Binding a Bacterial Quinone Oxidoreductase with a Helical Minibinder

A site that mixes oily side chains with charged ones poses a chemical problem: a binder must cover the nonpolar surface while leaving each charge either water or a partner. Our site, on the FMN-dependent NADH:quinone oxidoreductase of Vibrio vulnificus, spreads aromatic rings, small aliphatic groups, arginines and a glutamate across helices, strands and loops.

The target sequence: MSRLLVLKSSILGDYSQSNKLVDEFINHFDQQQIVVRDLAQQPLPVLDFQVATALRAAGELTAEQQAIVTLSDTLIDEIKAADTLVIAAPMYNFTIPTQLKNWIDLIARAGVTFTYTEQGPKGLIEGKKAVIVTTRGGIHKDAASDIITPYLKTVLGFVGITEVEFVYAEALNMGDDFANKGLASASEHLAALTA

The starting minibinder, of 89 residues: GDRERLREIFENAPRIFSREDALEVFEMYSRGAVSQDEVSALFARLTPEQRESFLDAFIKDVGYEAMIFGQVDEASRLYAALARIDRER

This is the structural model for those sequences.
Amino acid sequence: MSRLLVLKSSILGDYSQSNKLVDEFINHFDQQQIVVRDLAQQPLPVLDFQVATALRAAGELTAEQQAIVTLSDTLIDEIKAADTLVIAAPMYNFTIPTQLKNWIDLIARAGVTFTYTEQGPKGLIEGKKAVIVTTRGGIHKDAASDIITPYLKTVLGFVGITEVEFVYAEALNMGDDFANKGLASASEHLAALTA
Amino acid sequence: GDRERLREIFENAPRIFSREDALEVFEMYSRGAVSQDEVSALFARLTPEQRESFLDAFIKDVGYEAMIFGQVDEASRLYAALARIDRER
């Protein structure tokens, strides 16, 4: 059975199409094997000097820095406990939501989720795959304006998650006919991944 | 200057390198003050235990720093060169 870590990042609450697509998809799995982390409802700290200092995990840490390391360890443990990550990545201002970026910054840990070898950098997370559900008001797939796809491939690959499937729901703000087709296409793609 | 400081770090090498030592070496290397060959030559003079300590410090401190500031390629190239020396001994 597949254990899922679901990351929600939409700022749109009940209007979120990425959350709706993800909820439809995960409904096909054993609910007791699903962990949902809603990054918009439970925001993570932004990478600043104190957070970066804490994540180097050097020496004596203040109580606040130790809390950051503990949070990072918790996020990494959630990844390790899952077989598949399901990541909702709606496009806001051409990129992923801020809180999804904060999650990425907190899980990238030297000697924990990546290291260096004589063959180059190596991700330490093994045996995981990711399904990215990315929603866009316009159309960006296969165009230079899609910076999300190469970015997520790069950062997930850096920590060792190299099997990454992208599900696109596009044209969602281009009128009902386009939106319905974009959502139907994404839903069909997601349904195929449950087979 | 920088070459003298580089030599000082390696020739006065402790049994356990600090993470600041590894970062200082990488900073000199990344700004071009010292070459990979210069670092490699001094690293090769270390005992196997000292080499392991340096590489561990490098991963823990420089590895994170390079990731944050977009210098993974530079860090990876230096690490690979040093790791190859350690393996050959």
């Amino acid at each position: 059975m597949s254990r899922l870590l679901v990351l929600k990042s939409s700022i749109l609450g009940d209007y979120s199409q990425s959350n709706k697509l993800v909820d439809e998809f995960i409904n096909h799995f054993d609910q007791q094997q699903i962990v949902v982390r809603d990054l918009a409802q439970q925001p993570l700290p932004v990478l600043d000097f104190q957070v970066a200092t804490a994540l180097r995990a050097a020496g004596e840490l203040t109580a606040e820095q130790q809390a950051i390391v503990t949070l990072s360890d918790t996020l990494i443990d959630e990844i390790k406990a899952a077989d598949t990550l399901v990541i909702a990545a709606p496009m806001y201002n051409f990129t992923i939501p801020t809180q999804l970026k904060n999650w990425i910054d907190l899980i990238a840990r030297a000697g924990v989720t990546f290291t260096y070898t004589e063959q180059g950098p190596k991700g330490l997370i093994e045996g995981k795959k990711a399904v990215i559900v990315t929603t866009r008001g316009g159309i960006h797939k296969d165009a230079a304006s899609d910076i999300i796809t190469p970015y997520l491939k790069t950062v997930l690959g850096f920590v060792g998650i190299t099997e990454v499937e992208f599900v696109y729901a596009e044209a969602l703000n281009m009128g009902d006919d386009f939106a319905n087709k974009g959502l139907a296409s994404a839903s069909e793609h997601l349904a195929a991944l449950t087979a | 200057g920088d070459r003298e400081r580089l030599r000082e770090i390696f020739e006065n090498a402790p049994r356990i390198f600090s993470r600041e030592d590894a970062l200082e070496v990488f900073e000199m290397y990344s700004r071009g003050a010292v070459s990979q060959d210069e670092v490699s030559a001094l690293f090769a003079r270390l005992t196997p235990e000292q080499r392991e300590s340096f590489l561990d410090a490098f991963i823990k401190d420089v590895g994170y720093e390079a990731m944050i500031f977009g210098q993974v390629d530079e860090a990876s190239r230096l690490y690979a060169a040093l790791a190859r020396i350690d393996r050959e001994r």

Every structure and outcome here comes from computation, and none from measurement.

In the starting model, binder helix 4 places Y64 and M67 against the target, offers D61 and E65 to target R56, and hydrogen-bonds to target Y116 through the backbone of G63. Binder helix 5 runs along target Y116, T117, E118 and P121, while helix 2 reaches the target through R19. Each mutant is made from, and compared with, the best design so far, called the incumbent. All changes are in the binder.

1. For Y79→R with R84→Y, predicted binding to the target is much lower. In the incumbent, the Y79 ring lies against target Y116 and T117, while binder R84 only grazes target E118. The mutant cannot be placed reliably, so it has no new contacts to inspect. Trading a packed ring for a charge is a plausible cause, but the two changes are not separated.

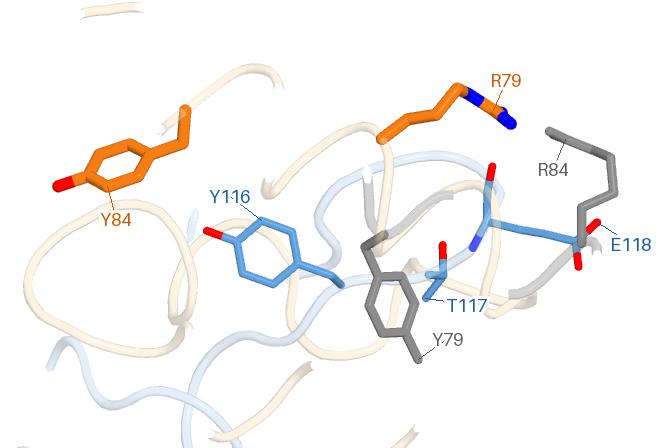
Y79→R and R84→Y, overlaid on the incumbent's pose near target Y116, T117 and E118, with old side chains gray, new ones orange and target residues blue. Only one of the repeated predictions is pictured each time, with dashes for its possible hydrogen bonds; the text counts only contacts that most of the models share.

2. If V72→S and Y79→H are introduced, binding is expected to weaken sharply. Binder V72 sits among target Y116, P121 and F158, a nonpolar cluster that should suit valine better than a small hydroxyl. Histidine also offers target Y116 and T117 a smaller, more polar ring. No dependable binding arrangement emerges, and either loss of packing could be responsible.

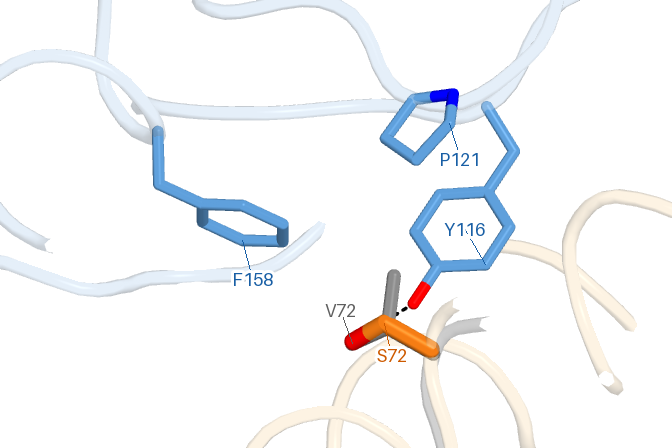
V72→S beside target Y116, P121 and F158.

3. In the mutant with Y64→F and S76→V, the binder's modelled hold is far weaker. Binder Y64 rests on target A52, L55 and R56, and binder S76 on target Y116 and P121. One change removes a hydroxyl, and the other puts a branched side chain where space may be tight. With the mutant's position uncertain, we cannot say which matters.

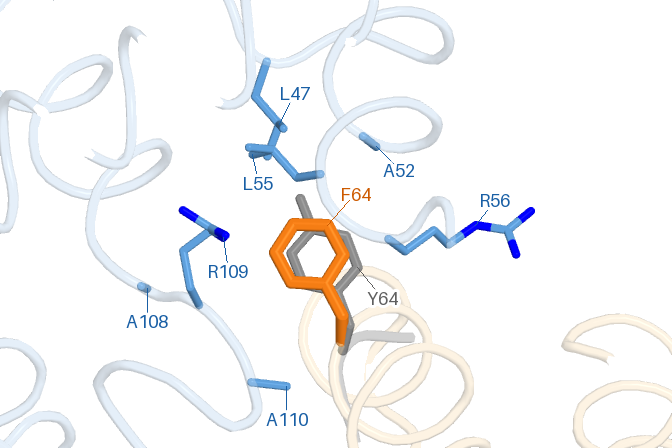
Y64→F among target residues including A52, L55, R56 and A110.

4. Scoring L23→W with F69→L suggests better binding to the target. Binder L23 only brushes target R56, and neither its replacement nor either residue at position 69 makes a lasting target contact. Elsewhere, binder E65 adds packing to its salt bridge with R56. The contacts do little to explain this gain, which may be indirect. This mutant becomes the incumbent.

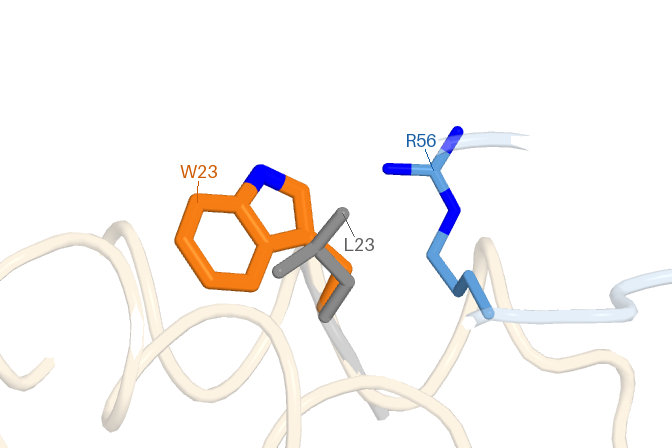
L23→W near target R56.

5. For Y64→F with R84→D, computed binding is much lower. In the incumbent, binder Y64 covers target A52, L55 and R56, and binder R84 leans on target E118, which an aspartate could repel. The mutant yields no trustworthy complex. Both mutants containing Y64→F share that result, casting suspicion on phenylalanine, though each carries a second change.

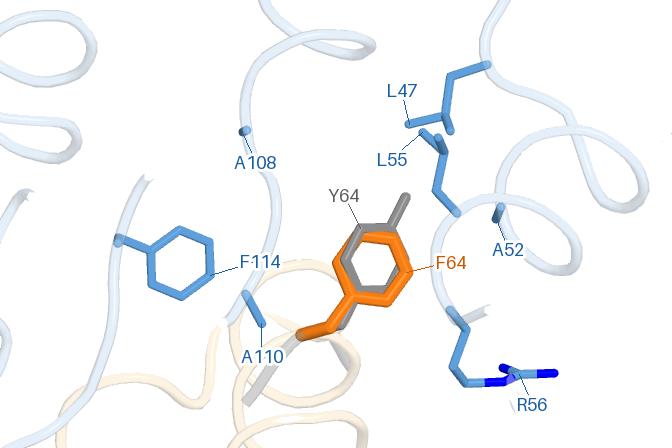
Y64→F, overlaid on the incumbent's pose near target A52, L55, R56 and F114.

6. If R19→I and Y79→V are introduced, binding is predicted to weaken. Isoleucine still touches target A58 but loses arginine's hydrogen bond to the backbone of target R56. Valine still meets target Y116 and T117, yet its neighbours loosen: binder V72 leaves Y116, and binder S76 leaves both Y116 and target P121. A new contact between binder I68 and target L47 apparently does not compensate.

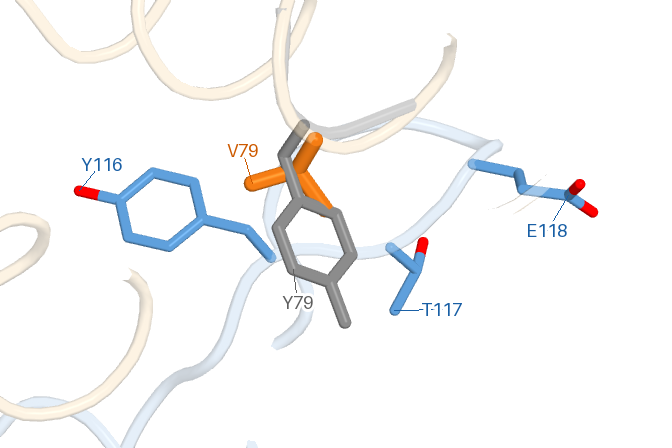
Y79→V beside target Y116, T117 and E118.

7. In the mutant with E65→K and S76→V, the predicted hold on the target is much weaker. Lysine puts a positive charge where binder E65 pairs with target R56, and valine again adds bulk beside target Y116 and P121. Repulsion and crowding are both reasonable guesses, but the mutant has no reliable placement against which to check them.

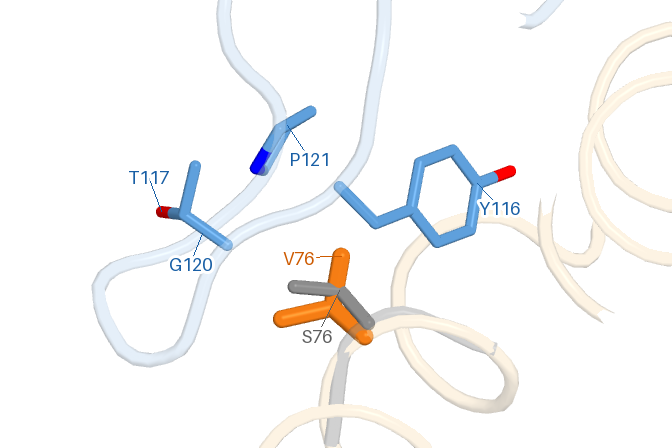
S76→V beside target Y116, T117, G120 and P121.

8. Scoring D61→R points to better predicted binding. Charge alone suggests the opposite, since a salt bridge with target R56 gives way to two neighbouring positive groups, although the side chains remain packed together. Binder I59 and Y64 now reach target A110, and binder W23 reaches target A58. Meanwhile, binder R19 loses its contacts with R56 and A58, and binder S76 leaves target P121. The new packing may outweigh these costs. D61→R is carried forward.

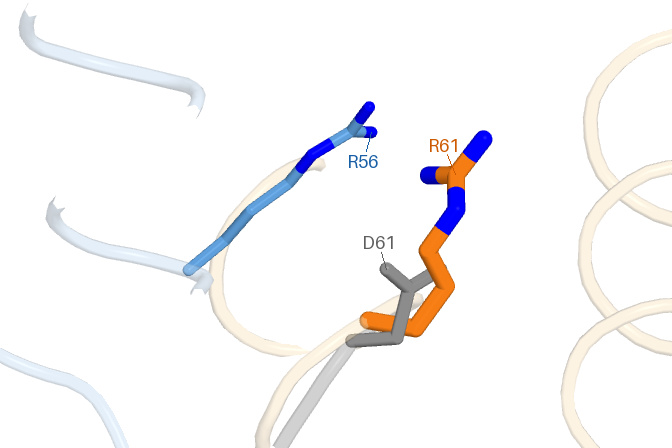
D61→R next to target R56.

9. For Y64→L with A75→W, modelled binding is far lower. Binder Y64 by now spans target A52, L55, R56 and A110, and leucine has less reach. Binder A75 lies directly against target Y116, where a tryptophan may not fit. The mutant finds no convincing position, leaving both explanations open.

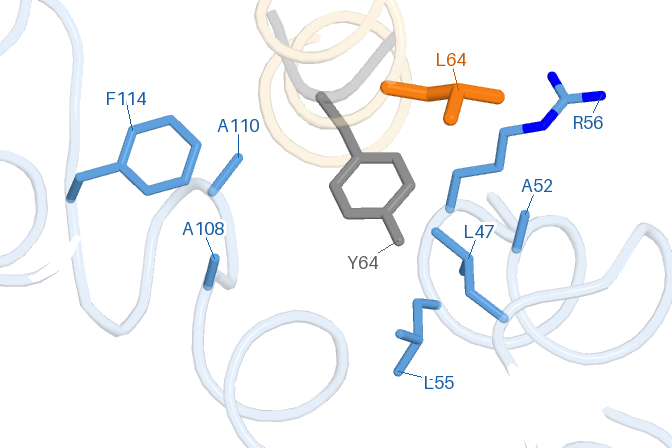
Y64→L among target residues including A52, L55, R56 and A110.

10. If K60→L is introduced, binding is expected to weaken greatly. Lysine merely skims target R56 and A110, and leucine does the same while also skimming target A58. The larger differences lie elsewhere: binder G63 loses its hydrogen bond to target Y116, binder R61 leaves R56, and binder M67 leaves target A108, although binder F58 gains contact with Y116. We can infer that a peripheral residue may influence how all of helix 4 sits.

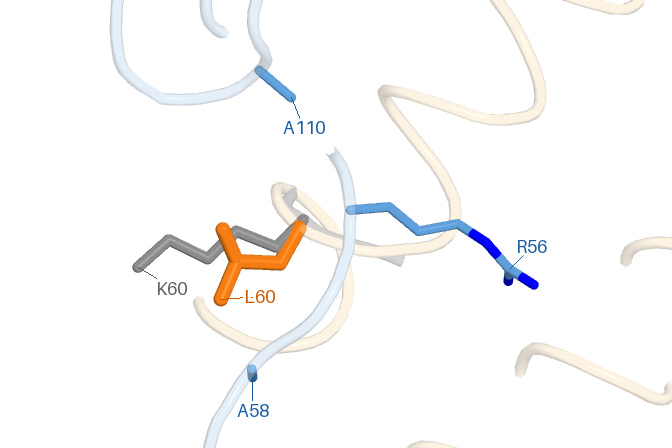
K60→L near target R56, A58 and A110.

11. In the A83→L mutant, the binder's computed hold is essentially unchanged. Alanine and leucine both rest against target E118, and the extra carbons find no new partner. There seems to be room here, but little reward for filling it. The incumbent keeps A83.

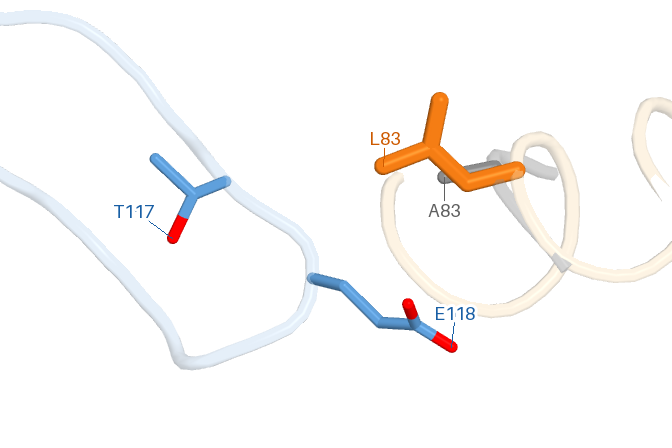
A83→L beside target T117 and E118.

12. Scoring Y64→A with E65→K predicts poorer binding. Alanine keeps contact with target R56 but gives up target A52, L55 and A110. Lysine lies against R56 without the salt bridge that glutamate makes. The backbone of binder R61 gains a hydrogen bond to R56, while binder M67 leaves target A108. Lost packing and lost charge pairing may both contribute.

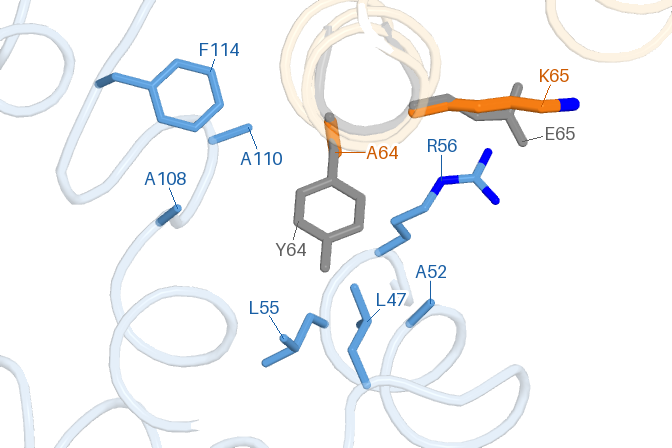
Y64→A and E65→K near target A52, L55, R56 and A110.

13. For W23→L with Y64→M, predicted binding is much higher. The restored leucine touches target A58, as tryptophan does. Methionine keeps target L55, R56 and A110, releases A52, and adds A108, R109 and F114. Its flexible, unbranched chain may follow this surface better than a rigid ring, a branched leucine or a short alanine. Binder E27 also forms a salt bridge with R56, binder R19 hydrogen-bonds to the A58 backbone, and binder I68 takes up A52, while binder M67 leaves A108. The credit belongs to the pair of changes, and both enter the incumbent.

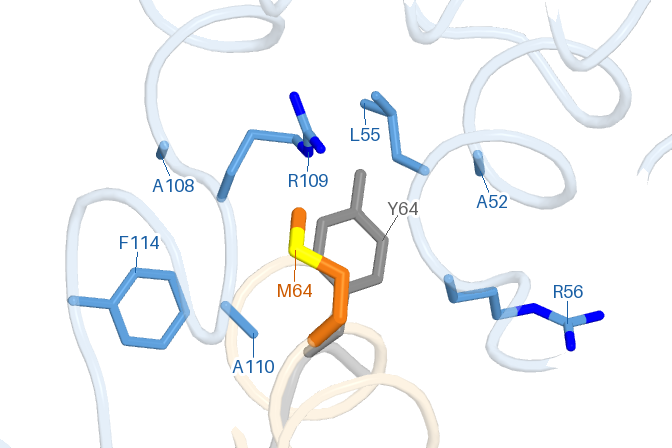
Y64→M among target A52, L55, R56, A108, R109, A110 and F114.

14. If A75→S and A83→S are introduced, modelled binding weakens greatly. The serines preserve the packing against target Y116 and E118 respectively, and S75 even adds a hydrogen bond to Y116. The contacts therefore do not explain the loss. Possibly the hydroxyls are costly to remove from water, or serine supports helix 5 less well than alanine.

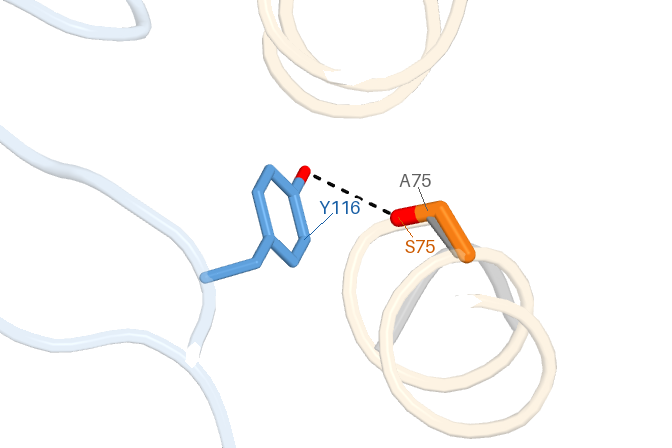
A75→S against target Y116.

15. In the mutant with L23→T and A83→D, the binder's predicted hold is far weaker. Leucine's packing against target A58 dwindles to a glancing touch on A58 and G59, and aspartate brings a negative charge close to target E118. Binder E27, S76 and A80 also lose their contacts with target R56, Y116 and E118 respectively. Repulsion and thinner packing are both plausible causes, and the incumbent stands.

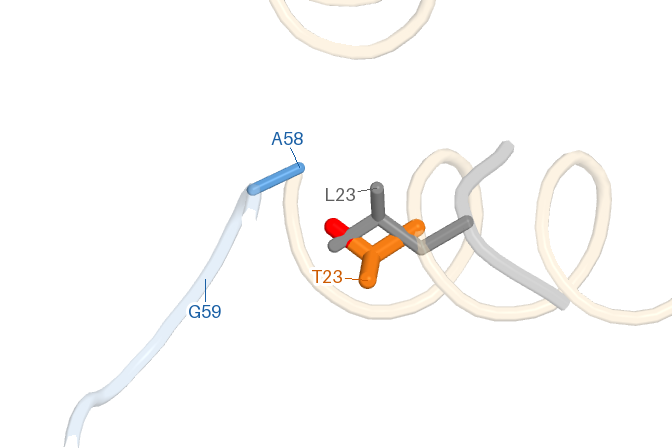
L23→T near target A58 and G59.

The best design overall is mutant 13, predicted to bind far better than the start, with a confidently modelled interface. It carries D61→R, Y64→M and F69→L, position 23 having returned to leucine.

Its sequence: GDRERLREIFENAPRIFSREDALEVFEMYSRGAVSQDEVSALFARLTPEQRESFLDAFIKRVGMEAMILGQVDEASRLYAALARIDRER

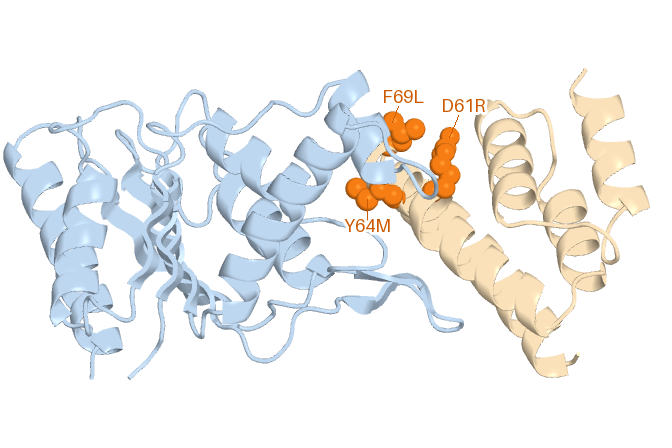
The final complex, with the target pale blue, the binder pale orange and side chains that differ from the start as orange spheres.

What does this target want from a binder? On helix 4, the predictions favor a flexible nonpolar side chain at position 64, with methionine reaching from target L55 to F114, supported by binder I59, M67 and I68. They favor a seating that lets the binder's G63 backbone hydrogen-bond to target Y116. Around target R56, the preferred design supplies acidic E27 and E65, yet arginine outperforms aspartate at position 61. Binder R19 and L23 hold target A58 through a hydrogen bond and nonpolar packing.

On helix 5, the predictions favor keeping nonpolar V72, small A75 and S76, and aromatic Y79 around target Y116. Target E118 pairs with binder R87 and accepts either alanine or leucine at binder position 83.

The clearest change to avoid is K60→L, which lowers predicted binding by itself. Because they come from paired changes, the other warnings are more tentative: the predictions disfavor phenylalanine, leucine or alanine at 64, lysine at 65, serine at 72, 75 or 83, added bulk at 75 or 76, replacing Y79, and acidic side chains facing target E118.